The target was an archaeal THUMP domain-containing protein.

Target sequence: MYDFNMLVSFRRGDYWLAVGEIKRILKELEDETPIVKGTLAWGIIGVKTVLDPREVIREVRKQFIAEPMYLEHSIKWIPIDAWTASDIESMKEVLEELKETILPGEKRGMKVHKRRYTLHHSIEIIHELAELIDEKVDLENPDKIVRIDVLENNAGISVGPPS

Starting binder: SEYERSLRELIRYLAENRESIQEMSEEEQEEGYNEFMDKLKEMMRKMSKEEREEFYDRMDFIFDLLEDIFFDVDTIFLYFDDDDDD

Co-folded model of the target and the binder:
């Protein structure tokens, strides 16, 4: 089972440069010993940091907006709150716990990224899990997004504000 | 705005040429992807910082589309009743 707390996509052909960039950025934020390594999904690096992933991502976004060349090799930095097996039942169990962070009246969206996964189509996953997240979906202006990244037998799940 | 129109045209191009792009060699796809990313960053460099903040969430959609085309990622959004995709 993966235990990364971030996934980072990277520019094609730049794997080792992206690894170096990620480590350099985390060192600047005072994590000198992150785990940074490839996943089985092409173009996706797994990261385990002692830092708060959302604080890291907020700072990375801030720096990229200030100077778009700040990220030369990495692209999207994605927080992961939990890992589970990629079957629907396992994902439902994790989502039942994580949905408690969505307050009543908050608008919500769901996004599924599926890589090297053939058990269920993404639309089937969304339909099955959406039944756990009742009411008021707003894909344009959600207050919270449930993000699911399926990498073959592992599903990384996060629930949080859009950015 | 001019950047919003340019971005929509770019999105349309990618969507209309998805199959053609996916049939390219790995090296051609890599070059095309990197060139596209360089163009997006150059567009952002011409914006003010405030304009880039407003533009950032639209770029997130573009990154999802690029992952779908170039990294073979099945991306899908939850569509209950709010989808106005025409």
């Amino acid at each position: 089972m993966y235990d990364f707390n971030m996934l980072v996509s990277f520019r094609r052909g730049d794997y080792w440069l992206a690894v170096g960039e990620i480590k350099r950025i985390l060192k600047e934020l005072e994590d000198e010993t992150p785990i940074v390594k490839g996943t089985l999904a092409w173009g996706i690096i797994g990261v385990k940091t002692v830092l708060d992933p959302r604080e890291v991502i907020r700072e990375v976004r801030k720096q990229f907006i200030a100077e778009p060349m700040y990220l030369e090799h990495s692209i999207k930095w994605i927080p992961i709150d939990a890992w589970t097996a990629s079957d629907i039942e396992s994902m439902k169990e994790v989502l039942e716990e994580l949905k408690e962070t969505i307050l009543p009246g908050e608008k919500r969206g769901m996004k599924v990224h599926k890589r090297r996964y053939t058990l269920h189509h993404s639309i089937e996953i969304i339909h099955e899990l959406a039944e756990l997240i009742d009411e008021k979906v707003d894909l344009e202006n959600p207050d919270k997004i449930v993000r699911i990244d399926v990498l073959e037998n592992n599903a990384g799940i996060s629930v949080g504000p859009p950015s | 705005s001019e950047y919003e129109r340019s971005l929509r045209e770019l999105i349309r191009y990618l969507a209309e040429n998805r199959e053609s792009i996916q049939e390219m060699s790995e090296e051609e796809q890599e070059e095309g992807y990197n060139e596209f990313m360089d163009k997006l960053k150059e567009m952002m460099r011409k914006m003010s910082k405030e304009e880039r903040e407003e533009f950032y969430d639209r770029m997130d959609f573009i990154f999802d589309l690029l992952e779908d085309i170039f990294f073979d990622v099945d991306t899908i959004f939850l569509y209950f009743d709010d989808d106005d995709d025409d």

All structures and outcomes here were computed predictions, and none was measured in an experiment.

Round 1 tried D38->N + F71->V + D82->S on the binder. D38 had formed a salt bridge with target R11, F71 had rested on target R12, and D82 had grazed target V137. The predicted hold was neither tighter nor looser, so the starting design remained the incumbent. N38 hydrogen-bonded to R11 and V71 found target W42, perhaps making up for the lost contacts.

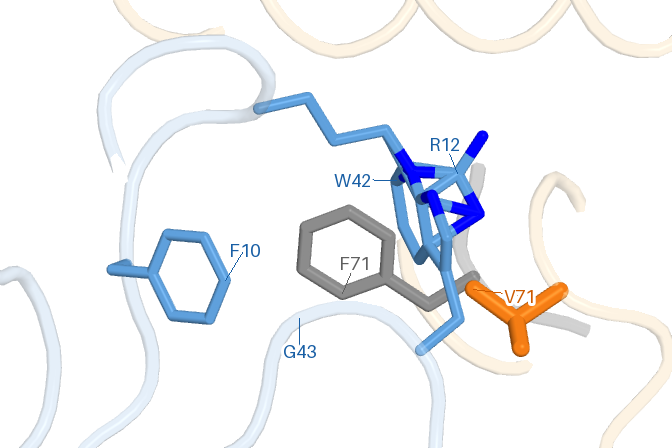
F71->V, with the old side chain gray, the new one orange, and target residues including R12 and W42 blue. Here and below, any dashes link polar atoms that lie close in one sampled model; the description keeps to bonds found in a majority of the models.

Round 2 tried Y56->H + D64->Y. Y56 had lain against target R61, F64 and I65, while D64 had paired with target K76 and K111 and hydrogen-bonded to H113. Predicted binding worsened. The variant could not be placed reliably, though a bulky ring may have fitted poorly where an acid had met two lysines.

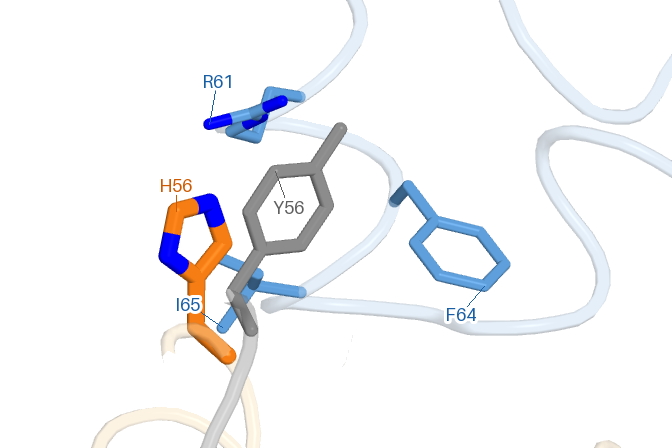
Y56->H beside target R61, F64 and I65.

Round 3 brought K41->R + E67->L. K41 had touched target P68 and bonded to the L71 backbone, close to positive R11; E67 had engaged target S9 and R115. This variant's modelled binding was on par with the incumbent's. R41 reached target M69 and the P68 backbone, and binder D68 paired with target R116, possibly offsetting the bonds leucine could not make.

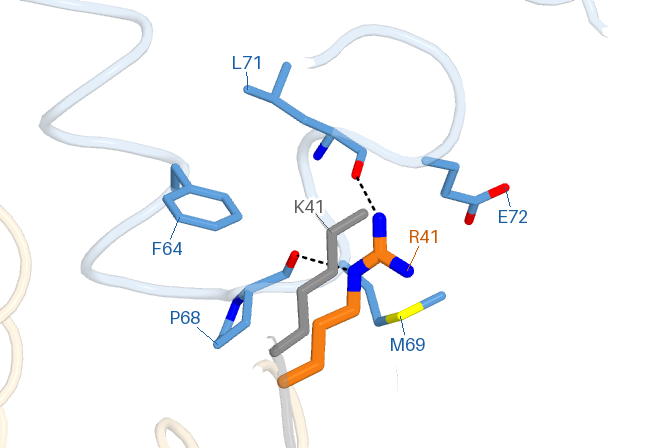
K41->R beside target P68, M69 and L71.

Round 4 tested M59->F + I76->N. M59 had touched target F64. I76, on the binder's strand, had paired backbones with target V112 and leaned on S122, I123 and I126. Predicted affinity rose, and the variant became the incumbent. N76 kept the backbone pairing and S122, F59 had no lasting target contact, and binder M37 reached target I75. Asparagine may have suited the polar serine, or phenylalanine may have repacked the binder's helices; neither replacement was tested alone.

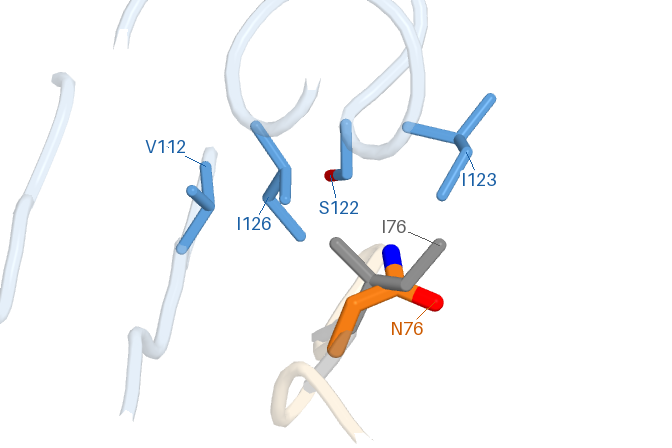
I76->N beside target V112, S122, I123 and I126.

Round 5 tried E67->R + D74->Y. E67 had formed salt bridges with target R12 and R115, and D74 had paired with target K114 and hydrogen-bonded to S122. Following these replacements, computed binding was reduced. The binder shifted, R67 reached target I44 and H113 but sat near positive R147, and Y74 only brushed K114 and S122. Removing two acids and adding a positive charge probably suited this basic surface poorly.

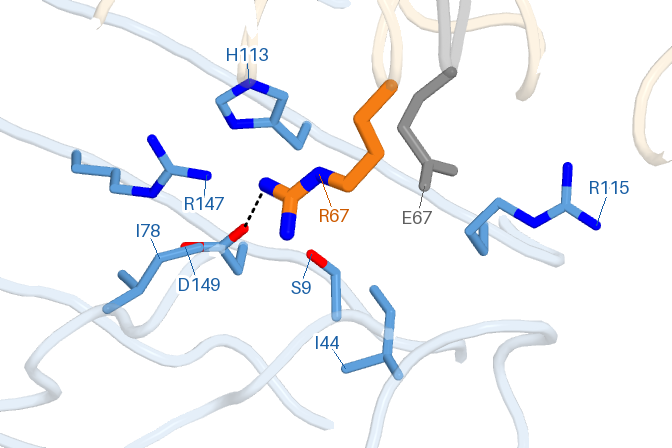
E67->R beside target I44, H113, R115 and R147.

In round 6 the change was R52->M + D83->W. R52 had lain against target I65 and P68 and hydrogen-bonded to the I65 backbone, while D83 had no regular partner. The predicted hold was far looser. No dependable arrangement emerged. Methionine could not reproduce arginine's bond to the backbone, a plausible cause, although the tryptophan may have contributed.

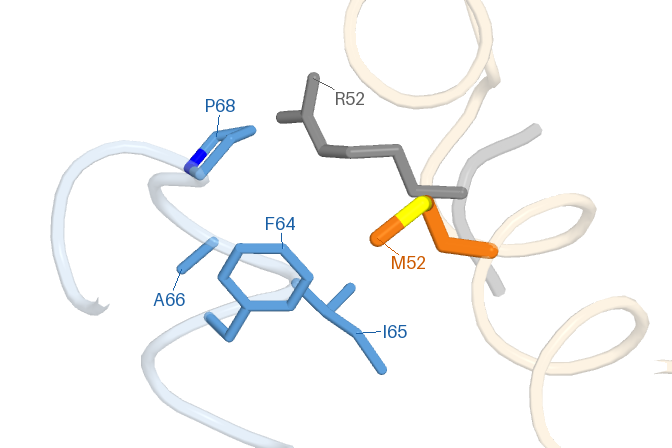
R52->M beside target I65, A66 and P68.

Round 7 tested D74->E + D82->G. D74 had engaged target K114 and S122, and D82 had formed a salt bridge with target R108. Predicted binding held. E74 kept both partners and added target H121, while G82 lost contact. The longer acid apparently did the same job, and the R108 bridge seemed dispensable.

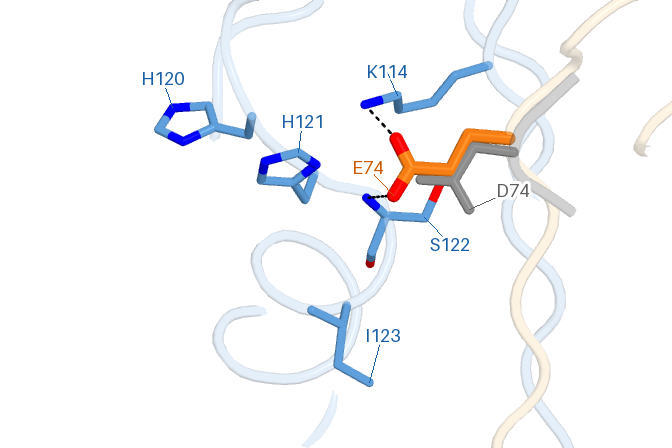
D74->E beside target K114, H121 and S122.

Round 8 combined D38->Q + R45->M + L78->F. D38 had paired with target R11, R45 had skimmed target P68 and M69, and L78 had touched target I126 while pairing backbones with M110. This variant's modelled binding was far weaker than the incumbent's. Its placement was too uncertain to explain why. Losing the charge facing R11 was unlikely to be the whole reason, since asparagine had been tolerated there.

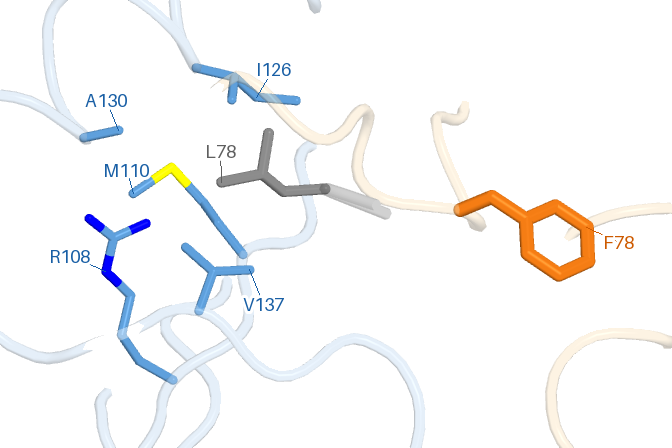
L78->F laid onto the incumbent's pose, beside target M110, I126 and V137.

Round 9 tried K41->M + E67->Q. K41 had bonded to the backbone of target L71 and E72, and E67 had paired with target R12 and R115. Predicted affinity stayed level. The binder shifted, with M41 meeting target F64 and Q67 touching target I44 and hydrogen-bonding to R115 and the G43 backbone. Neutral contacts apparently could stand in for the charged ones.

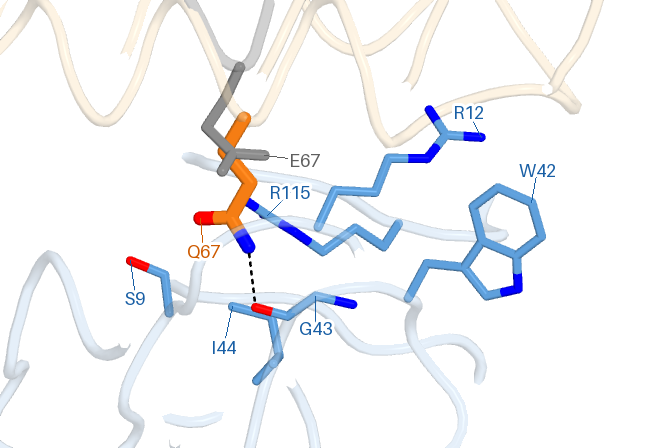
E67->Q beside target R12, G43, I44 and R115.

Round 10 brought E26->T + E67->V + D82->Q. E26 had no lasting contact in the incumbent, E67 had bridged target R12 and R115, and D82 had paired with target R108. Following these replacements, computed binding was sharply reduced, and no reliable pose remained. Positions 67 and 82 had each tolerated losing their charge before. The combined loss may have mattered, or the introduction of beta-branched threonine and valine into helices.

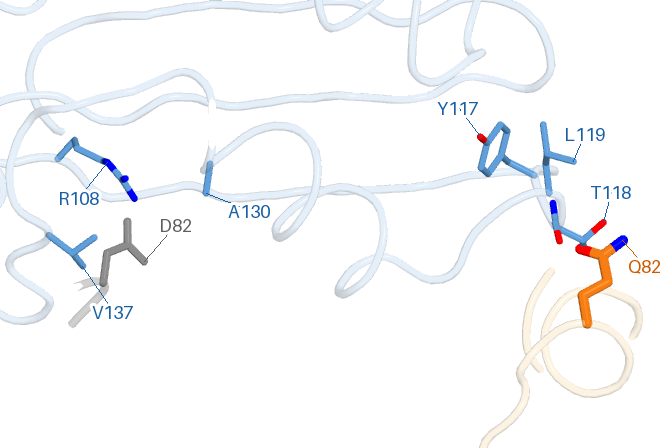
D82->Q laid onto the incumbent's pose, with target R108, A130 and V137.

In round 11 the change was Y56->H + L78->F + D83->T. Y56 had covered target R61, F64 and I65, L78 had met target M110 and I126, and D83 had no regular partner. The predicted hold was about as tight as before. H56 hydrogen-bonded to R61, F78 moved to target V137, and T83 stayed free. This tolerance turned suspicion toward D64->Y in round 2 and away from L78->F alone in round 8.

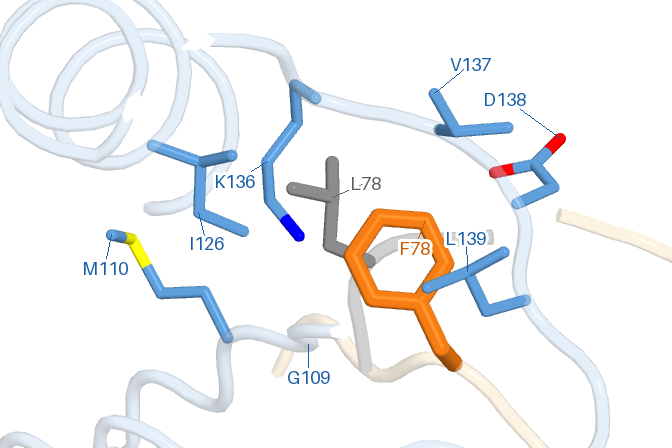
L78->F beside target M110, I126, V137 and L139.

Round 12 tested R52->M + Y56->F. R52 had gripped target I65 and P68, next to Y56 on target R61, F64 and I65. Predicted binding worsened greatly, leaving no trustworthy placement. Both variants carrying M52 had now fared very poorly, while position 56 had accepted histidine, so losing the arginine was the likelier cause.

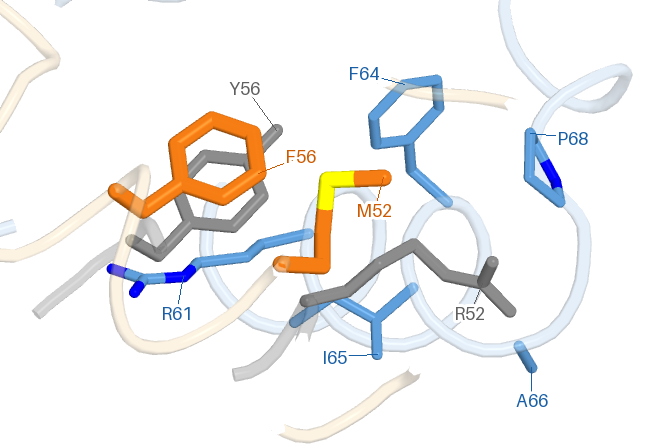
R52->M + Y56->F beside target R61, F64, I65 and P68.

Round 13 tried M37->L + Y56->W. M37 had touched target I75, and Y56 had rested on target R61, F64 and I65. This variant's modelled binding was stronger than the incumbent's, and it took that place. L37 kept I75 and added target R11, while W56 lay on R61 and F64. The broader ring may have covered that pair better, though leucine could equally have supplied the gain.

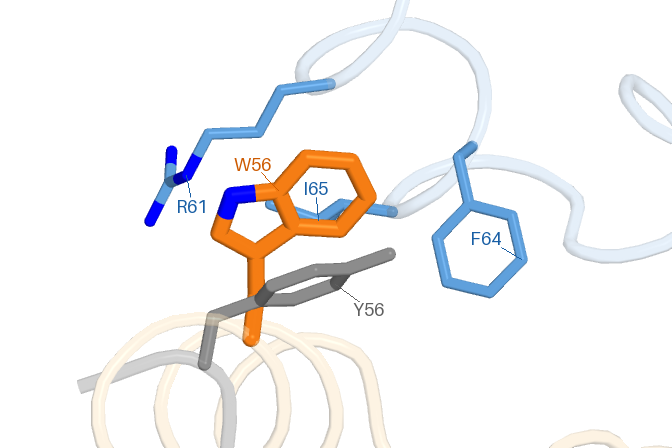
Y56->W beside target R61, F64 and I65.

Round 14 combined M44->L + D64->T + F77->L. M44 had touched target F64 and P68, D64 had paired with target K76 and K111, and F77 had leaned on that same K111. Predicted affinity stayed level. Both leucines preserved the old contacts and T64 met target H113. Binder D60 picked up a salt bridge to K111, perhaps covering for the missing acid.

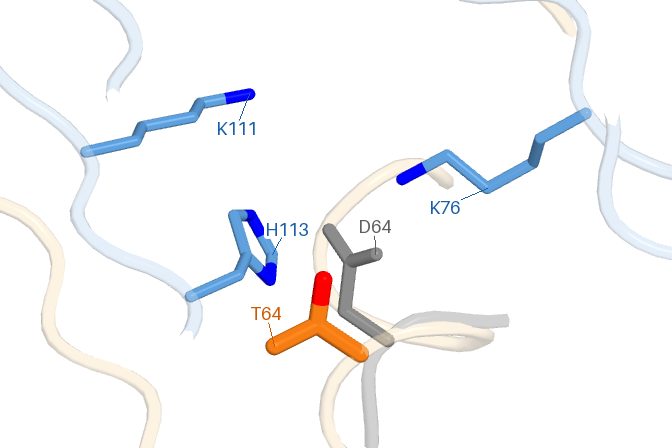
D64->T beside target K76, K111 and H113.

Round 15 brought L78->E + F80->M. L78 had met target M110 and I126, and F80 had sat on target I126, A130 and V137. Following these replacements, computed binding was essentially unaltered. M80 lost contact, but E78 kept the backbone pairing, reached V137 and formed a salt bridge with target R108, which plausibly compensated.

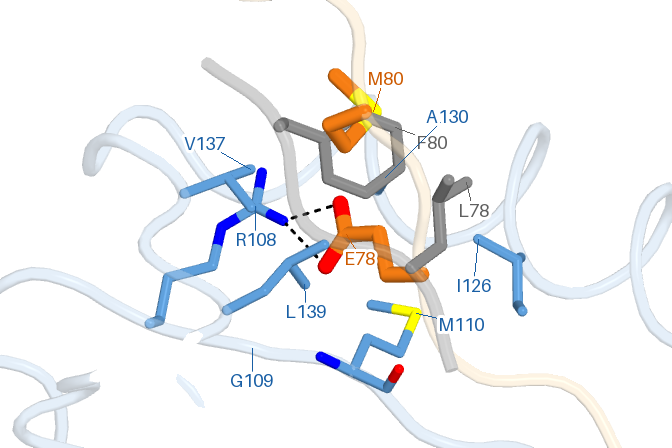
L78->E + F80->M beside target R108, M110, I126 and V137.

In round 16 the change was L78->W + Y79->F. L78 had touched target I126 and bonded to the M110 backbone, and Y79 had rested on target L139. The predicted hold was neither tighter nor looser. Both new residues kept those contacts, suggesting that extra bulk at 78 and the hydroxyl at 79 mattered little.

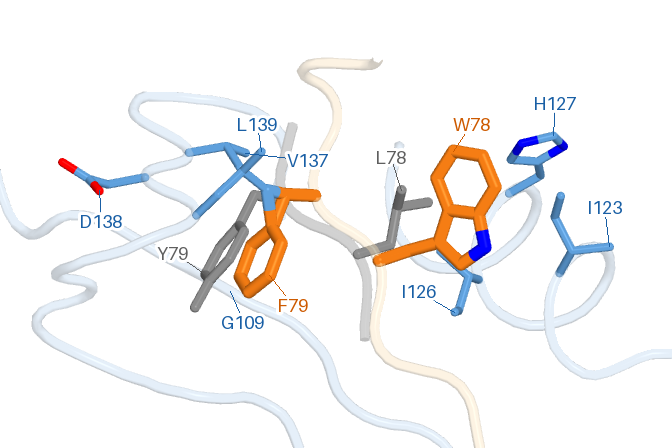
L78->W + Y79->F beside target I126, V137 and L139.

Round 17 tested R45->M + F63->T + F77->E. R45 had grazed target M69, F63 had touched target I75, and F77 had lain along target K111. Predicted binding improved, giving a new incumbent. M45 settled on target P68 and M69, T63 kept I75 and hydrogen-bonded to target K76, and E77 stayed against K111 without a salt bridge. A nonpolar chain on a nonpolar patch and polar groups near lysines probably made better matches, but their contributions could not be separated.

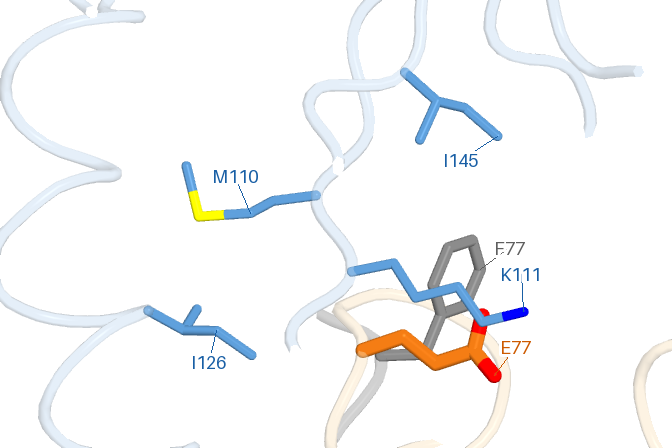
F77->E beside target M110, K111 and I145.

The best design carried M37->L + R45->M + Y56->W + M59->F + F63->T + I76->N + F77->E, from rounds 4, 13 and 17, and was predicted to bind far better than the start.

Final binder: SEYERSLRELIRYLAENRESIQEMSEEEQEEGYNEFLDKLKEMMMKMSKEEREEFWDRFDFITDLLEDIFFDVDTNELYFDDDDDD

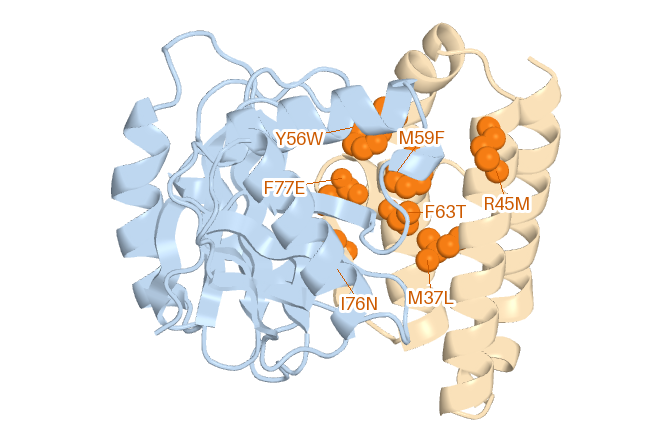
The final complex, with the target pale blue, the binder pale orange, and side chains changed from the start as orange spheres.

The predictions favored covering the target's patch of F64, I65, P68 and M69 with nonpolar side chains at binder 44, 45 and 59, a large aromatic at 56, and an arginine at 52 that bonded to the target's backbone. Binder L37 and T63 suited target I75 and K76. Acids at binder 38, 53, 60, 64, 67 and 74 met the target's R11, R61, K76, K111, R115 and K114, although several could be exchanged for suitable neutral residues.

Along the target's exposed strand, the favored design paired the backbone of binder 74, 76 and 78 with target K114, V112 and M110. Polar side chains fitted at binder 76 and 77, and 78 accepted very different ones. The predictions argued most clearly against replacing binder R52 with methionine. With less certainty, because each came with other replacements, they also disfavored glutamine at 38, tyrosine at 64 or 74, and arginine or valine at 67.